Engineer: The target is CRISPR-associated endoribonuclease Cas2, from the Terrabacteria group.

Target sequence: MLVLVTYDVAITTDGGAARLRRVAKICEQYGVRVQNSVFECIVDATQKKRLEMDLMKVIDEQVDSIRIYQLGNQYRNKVKHIGAKETINVEDPLIF

Starting minibinder: SALEEARRLARAAYRVLNRRERELDEAIARGDRRLARRKYRLYKRAHDEFVRRYIEWLDLRLAS

Folding the sequences together gives this model.
């Protein structure tokens, strides 16, 4: 399955650049960096779970967030949110 | 074609995102906290727009 991983790092906090580097290293095991904090990954269900777990160990959940968009549905893509913003499995209203 | 147009829009959003990111980095490097907060809001808007355009392009690519 194709997923897009986006990382909203609190870059102004201590260690933000290092956390971004670690997130990138994890995501690049499964795919490519399309932008500084945006990664396109190809994973199966087991690999997706591992990716989520590895990312949770690296980010600062108090100030960072990750969104994982599972692609393949033009009207409705699944989104998993990890970190400082609410964890939501919903469609974003109107801006996707 | 719809695929070509979606790619063009994603490329345009990519360029804006990269510019906002540079502006944010510059504001942070100066220690200008008020400017950095303003640049961060612009950066977040551009990031969300890029993600939206990129997903639209990928969905069309996967459908082909």
């Amino acid at each position: 399955m194709l997923v897009l991983v986006t990382y909203d790092v609190a870059i102004t906090t201590d260690g933000g650049a290092a956390r971004l580097r670690r997130v990138a290293k994890i995501c690049e095991q499964y795919g490519v960096r399309v932008q500084n904090s945006v990664f396109e990954c190809i994973v199966d269900a087991t690999q997706k779970k591992r990716l989520e777990m590895d990312l949770m160990k690296v980010i600062d959940e108090q100030v960072d967030s990750i969104r994982i968009y599972q692609l393949g549905n033009q009207y409705r893509n699944k989104v998993k949110h990890i970190g400082a913003k609410e964890t939501i499995n919903v469609e974003d209203p109107l801006i996707f | 074609s719809a695929l070509e147009e979606a790619r063009r829009l994603a490329r345009a959003a990519y360029r804006v995102l990269n510019r906002r990111e540079r502006e944010l980095d510059e504001a942070i490097a100066r220690g200008d906290r008020r400017l950095a907060r303003r640049k961060y809001r612009l950066y977040k808007r551009a990031h969300d727009e890029f993600v939206r355009r990129y997903i639209e392009w990928l969905d069309l690519r996967l459908a082909s």

Analyst: All structures and binding outcomes here are predictions, untested by experiment.

Engineer: The first mutant pairs L17Y with Y40R. The binder's L17, on helix 1, rests against target Q35, while its Y40, on helix 2, grazes target D8. Would the pair make the binder better?

Analyst: Probably not; predicted binding is worse. The mutant cannot be placed reliably on the target, so there are no contacts to explain the drop, and either mutation could be responsible.

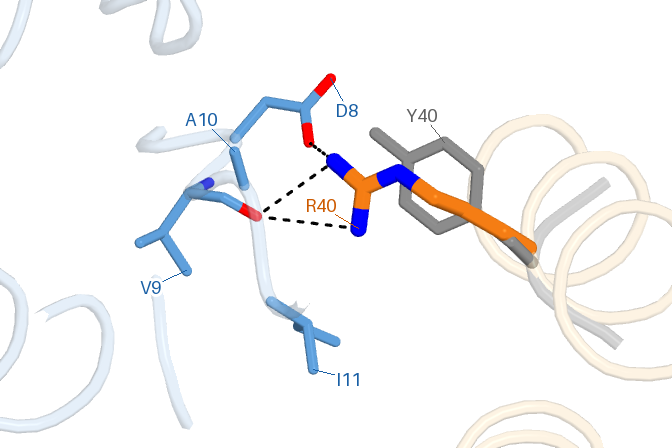
Y40R near target D8, V9, A10 and I11, with the old side chain gray, the new one orange and target residues blue. The close-ups each come from a single predicted structure, whose polar contacts are dashed; the text follows the consensus of the predictions, so the two can differ.

Engineer: On helix 1, the binder's E21 hydrogen-bonds to target Q35. Is E21M an upgrade over the running best for binding?

Analyst: No, it's a predicted downgrade, and the binding position becomes uncertain. Methionine cannot reproduce glutamate's hydrogen bond, which may matter in the starting design.

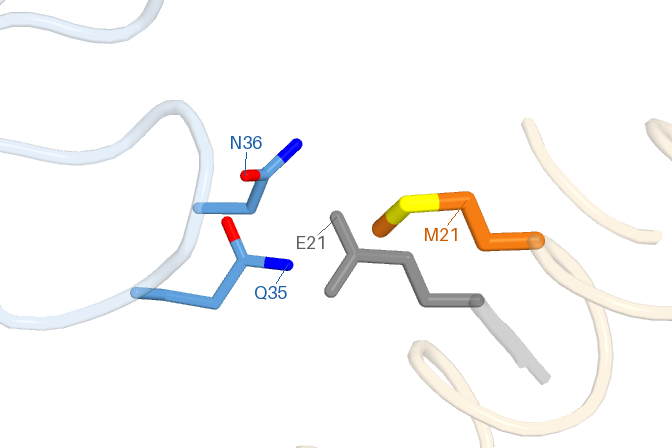
E21M beside target Q35 and N36.

Engineer: The binder's Y54, on helix 2, lies against target L4 and V34 and hydrogen-bonds to target E40. Give me a call on Y54R: keep, cut, or indifferent?

Analyst: Cut; predicted binding worsens sharply, with no dependable model of the complex. Arginine could in principle pair with target E40, but it is probably a poor substitute for an aromatic ring over two hydrophobic strand residues.

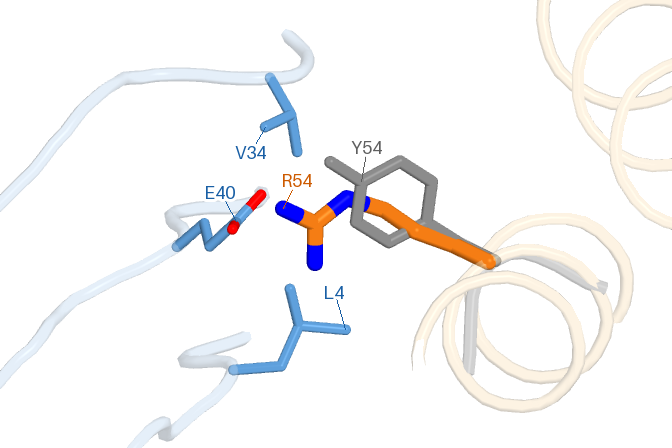
Y54R overlaid on the earlier design's pose, with target L4, V34 and E40.

Engineer: Near the end of helix 2, the binder's L62 touches target L2. Would L62F make the binder better?

Analyst: Probably not; it looks worse in the prediction, and its placement is unclear. Both side chains are hydrophobic, so the trouble may be the ring's bulk or shape.

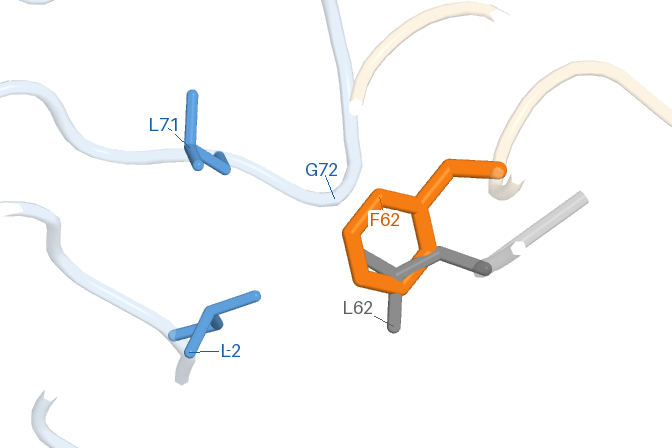
L62F near target L2, L71 and G72.

Engineer: The binder's Y14, on helix 1, leans on target Q35, and its H47, on helix 2, hydrogen-bonds to target S37. Is Y14S with H47F an upgrade over the running best?

Analyst: Yes, a large predicted upgrade, and it becomes the running best. S14 hydrogen-bonds to target Q35, and F47 sits against target T6 and V38. The binder's E21 loses its bond to target Q35, and its L58 leaves target E40. A small hydroxyl side chain may suit the glutamine's amide better than a bulky ring, but this mutant alone cannot assign the credit.

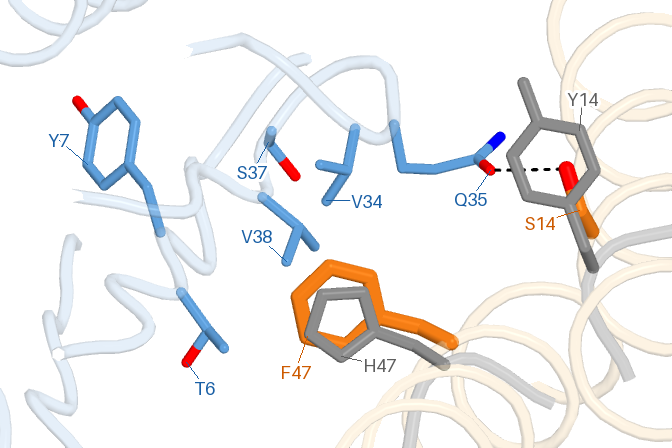
H47F and Y14S with target T6, Y7, V34, Q35, S37 and V38.

Engineer: So the binder's S14 now bonds to target Q35. Your call on S14Q: keep, cut, or indifferent?

Analyst: Cut; computed binding worsens. Q14 bonds to target Q35 and the backbone of target V34, and the binder's E21 gains a bond to target N36. Those contacts don't explain the loss. Perhaps a longer, more flexible side chain costs more to hold in place.

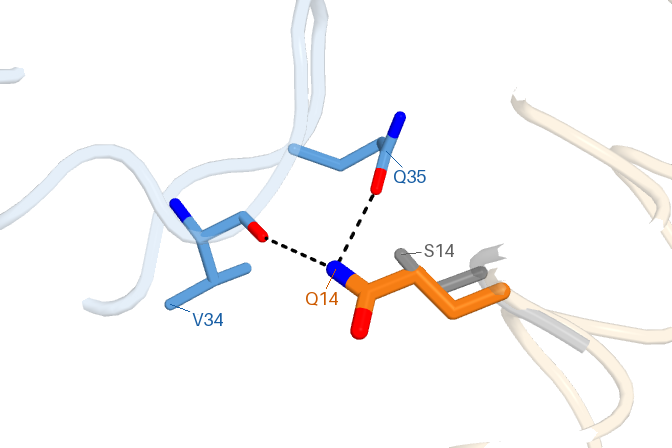
S14Q beside target V34 and Q35.

Engineer: The binder's L42, on helix 2, makes no lasting contact with the target. Would L42A make the binder better?

Analyst: Probably not; predicted binding looks unchanged. Alanine makes no lasting contact either, so the position seems to lie outside the interface. L42 stays.

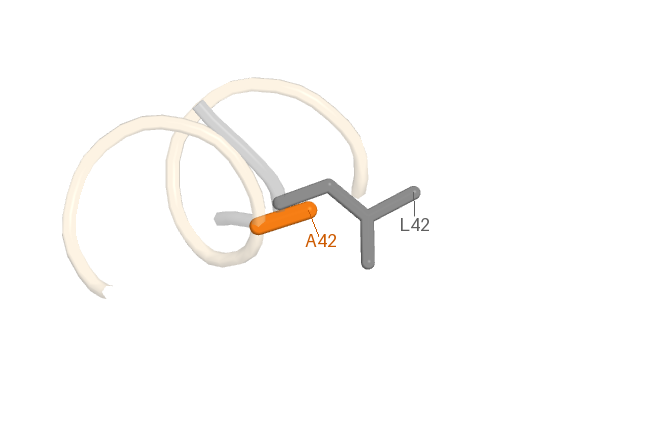
L42A, with no target residue close enough to draw.

Engineer: In the running best, the binder's E21 only brushes N36 in a target loop. Is E21K an upgrade for binding?

Analyst: Yes, it's a predicted upgrade, and it carries forward. K21 still only brushes target N36, while the binder's S14 adds a backbone hydrogen bond to target Q35. The charge reversal may suit the surroundings or help helix 1 settle, though no new salt bridge appears.

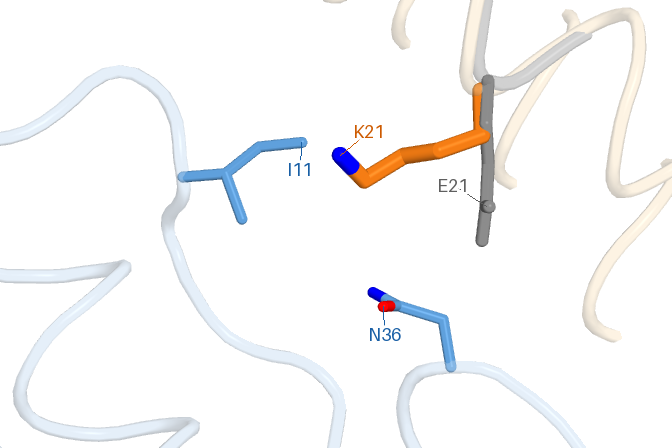
E21K near target I11 and N36.

Engineer: The binder's Y54 still covers target L4 and V34 and bonds to target E40. Keep, cut, or indifferent on Y54N?

Analyst: Cut; expected binding falls steeply, and no trustworthy pose emerges. Short, polar asparagine fares badly, as long, charged arginine does. That suggests the site needs tyrosine's combination of a broad ring and a hydrogen-bonding tip.

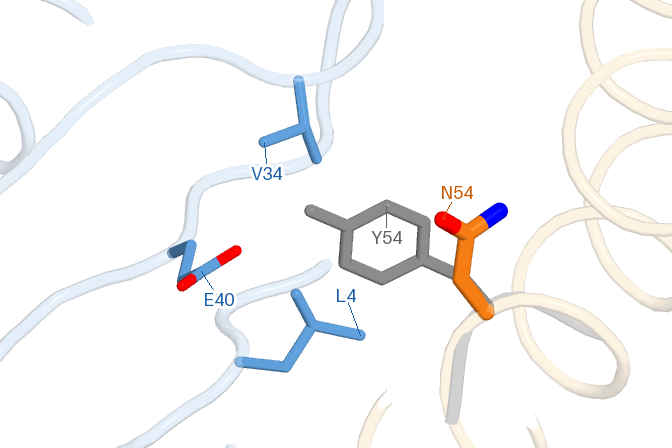
Y54N overlaid on the earlier design's pose, with target L4, V34 and E40.

Engineer: On helix 2, the binder's K44 forms a salt bridge with target D8, and its L62 contacts target L2 and L71. Would K44M with L62I make the binder better?

Analyst: Probably not; modelled binding is worse. M44 rests against target D8 and I88, and I62 keeps leucine's partners. Losing the charge pair is a plausible cause, but isoleucine's different branching could also contribute.

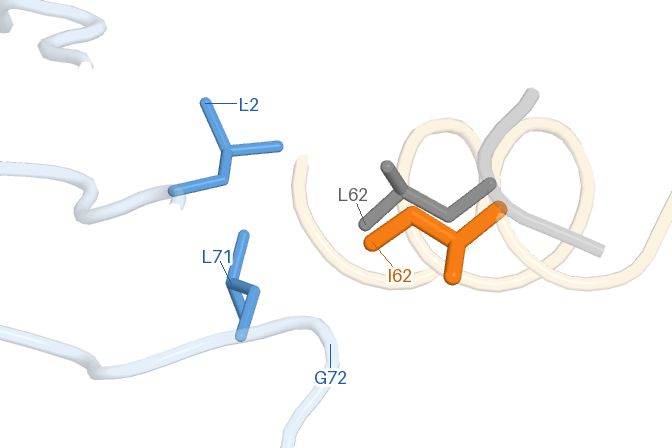
L62I near target L2, L71 and G72.

Engineer: The binder's F47 sits against target T6 and V38. Is F47H, which restores the starting residue, an upgrade over the running best?

Analyst: Yes, the prediction makes it an upgrade and the new running best. H47 only skims target T6, Y7, S37 and V38, but target N36 gains packing from the binder's K21 and a hydrogen bond from its Y43. The smaller, more polar ring may let those residues engage the loop. This also suggests that Y14S drives the earlier paired gain, although position 21 has changed in between.

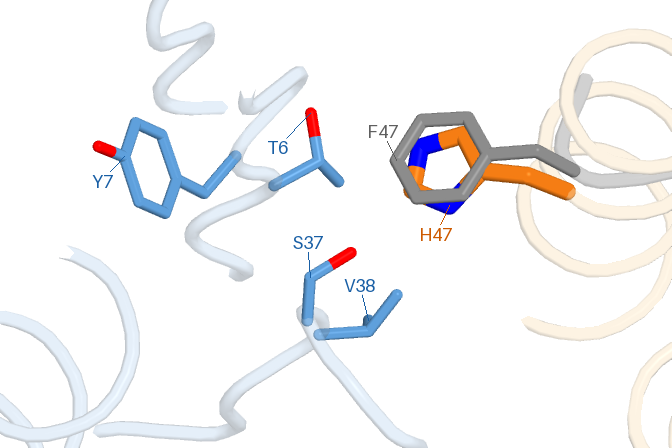
F47H with target T6, Y7, S37 and V38.

Engineer: On helix 2, the binder's V51 meets target T6 and Y69, and its I55 meets target L4 and Y69. Give me a call on V51M with I55M: keep, cut, or indifferent?

Analyst: Cut; predicted binding is far worse. M51 adds target L4 and V38, M55 adds target L71 and Y75, and the binder's L58 reaches target L4. But the binder shifts: its K21 and Y43 lose target N36, and its Y40 loses target I11. The longer side chains together probably gain contact with the strands at the expense of the loops.

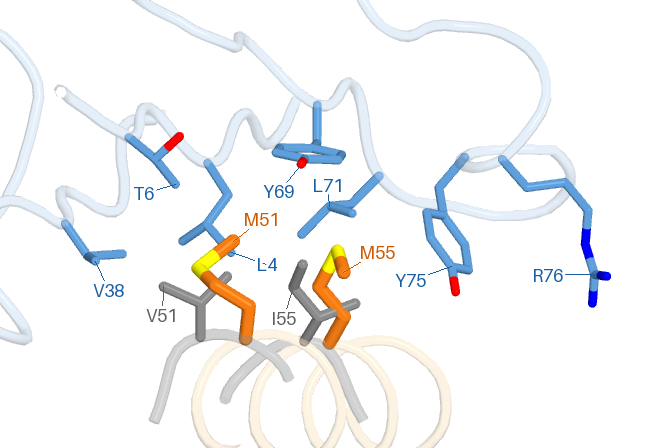
V51M and I55M among target L4, T6, V38, Y69, L71 and Y75.

Engineer: The binder's K21 presses on target N36, and its Y43, on helix 2, hydrogen-bonds to that same residue. Would K21Q with Y43P make the binder better?

Analyst: Probably not; it is computed to bind worse. Neither new residue holds a target contact. The binder's L24 also leaves target I11, and its Y40 loses a hydrogen bond to target D8. Releasing the asparagine probably hurts, and proline may distort the helix, but the two mutations can't be separated here.

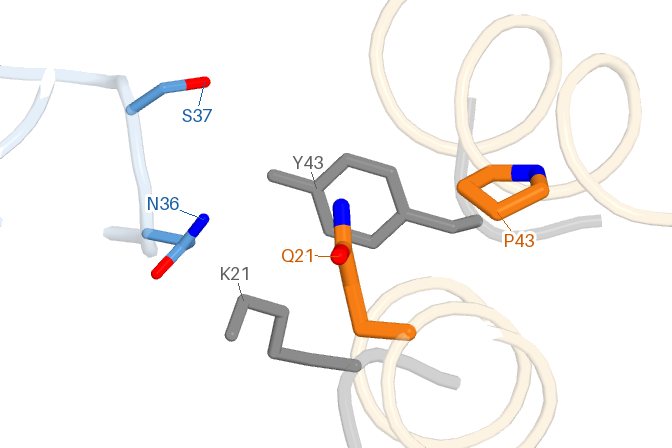
Y43P and K21Q near target N36 and S37.

Engineer: The binder's D59, late in helix 2, lightly touches target loop residues L71 and G72. Is D59E an upgrade over the running best?

Analyst: No, it's a predicted sideways move, so D59 stays. E59 also grazes target N73, while the binder's L24 loses target I11. Keeping the same charge at a loose edge probably changes little.

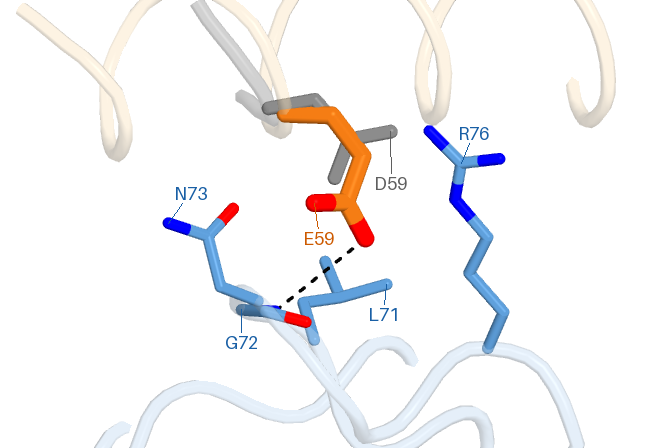
D59E near target L71, G72, N73 and R76.

Engineer: The binder's S14 bonds to target Q35, including a backbone hydrogen bond, and its D59 skims target L71 and G72. Keep, cut, or indifferent on S14D with D59E?

Analyst: Indifferent; predicted binding is flat, and neither carries forward. D14 bonds to target Q35 without the backbone bond. E59 lies against target L71 and bonds to the backbone of target G72, while the binder's F50 loses target V34. Since D59E alone is neutral, aspartate seems tolerated at position 14, perhaps because it is short and polar.

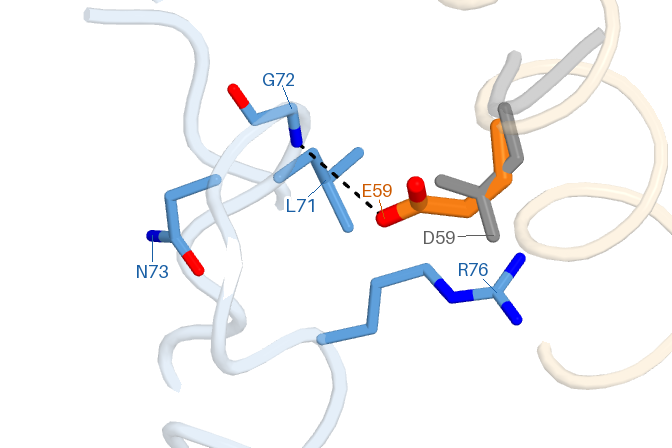
D59E in the double mutant, with target L71, G72, N73 and R76.

Engineer: The binder's L17 rests on target Q35, and its V51 on target T6 and Y69. Would L17T with V51Q make the binder better?

Analyst: Probably not; it looks far worse in the prediction, with no reliable placement. Both mutations make a hydrophobic contact residue more polar, which could spoil packing at either site.

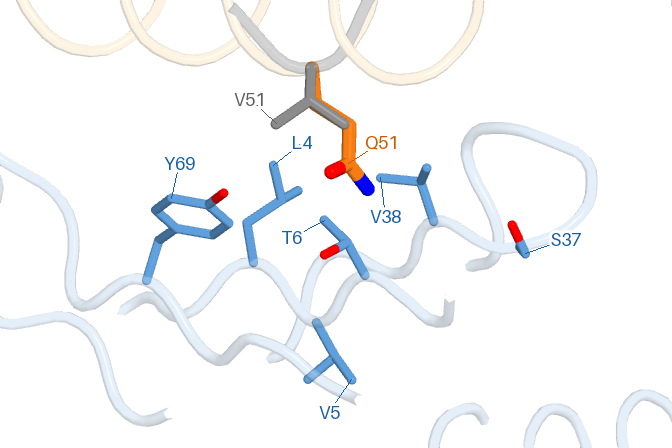
V51Q overlaid on the earlier design's pose, near target L4, T6, V38 and Y69.

Engineer: Back to the binder's D59 and its glancing contact with target L71 and G72. Is D59H an upgrade for binding?

Analyst: No, it's modelled as a sideways move, and D59 stays. H59 sits against target L71 and hydrogen-bonds to target N77. The binder's I55 and E56 gain target L94 and F96 respectively, while its L24 loses target I11 and its L62 loses target L71. Gains and losses may simply cancel.

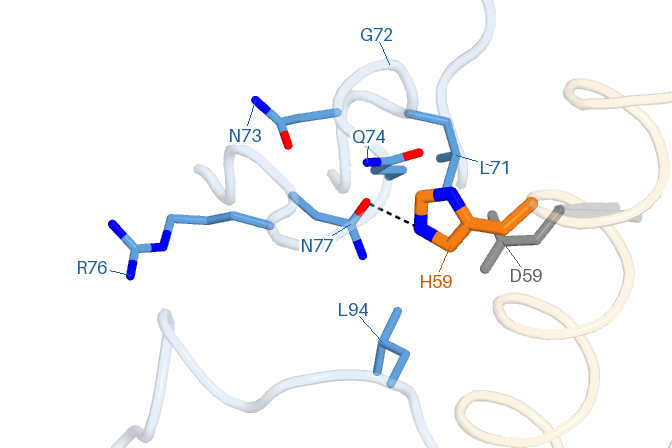
D59H near target L71, G72, N77 and L94.

Engineer: Which design is best overall?

Analyst: The one carrying Y14S and E21K, with histidine restored at position 47. It is predicted to bind far better than the start, and its interface is modelled with confidence.

Final sequence: SALEEARRLARAASRVLNRRKRELDEAIARGDRRLARRKYRLYKRAHDEFVRRYIEWLDLRLAS

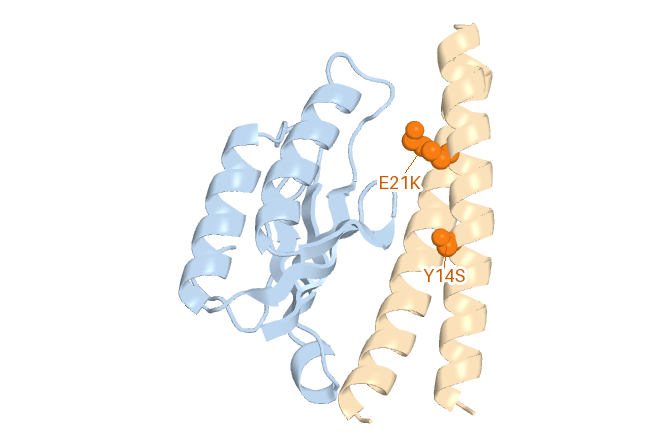
The final complex, with the target pale blue, the binder pale orange and side chains that differ from the start as orange spheres.

Engineer: What does this target want from a binder?

Analyst: The predictions favor a closely fitted hydrophobic face on helix 2. The binder's F50, V51, Y54, I55, L58 and L62 cover a target surface that includes L2, L4, T6, V34, V38, Y69 and L71. Tyrosine at binder position 54 has the clearest support, with its ring on the strands and its hydroxyl bonded to target E40.

Around target Q35, they favor a short polar residue at binder position 14, alongside the binder's L17 and N18. Lysine at 21 and histidine at 47 go with the binder's K21 and Y43 engaging target N36. The binder's Y40 and K44 offer target D8 a hydrogen bond and a positive charge, and its L24 and I28 meet target I11 and T12, though no mutant isolates those roles. Binder positions 42 and 59 tolerate the changes tried, without benefit.

The predictions argue against arginine or asparagine at binder position 54, a long side chain at 14, and phenylalanine at 47 or 62. From paired mutations only, they also discourage lengthening 51 and 55, making 17 and 51 polar, giving up the salt bridge at 44, and putting proline in helix 2. They favor a binder that fits the strands and loops together over one that merely adds contacts.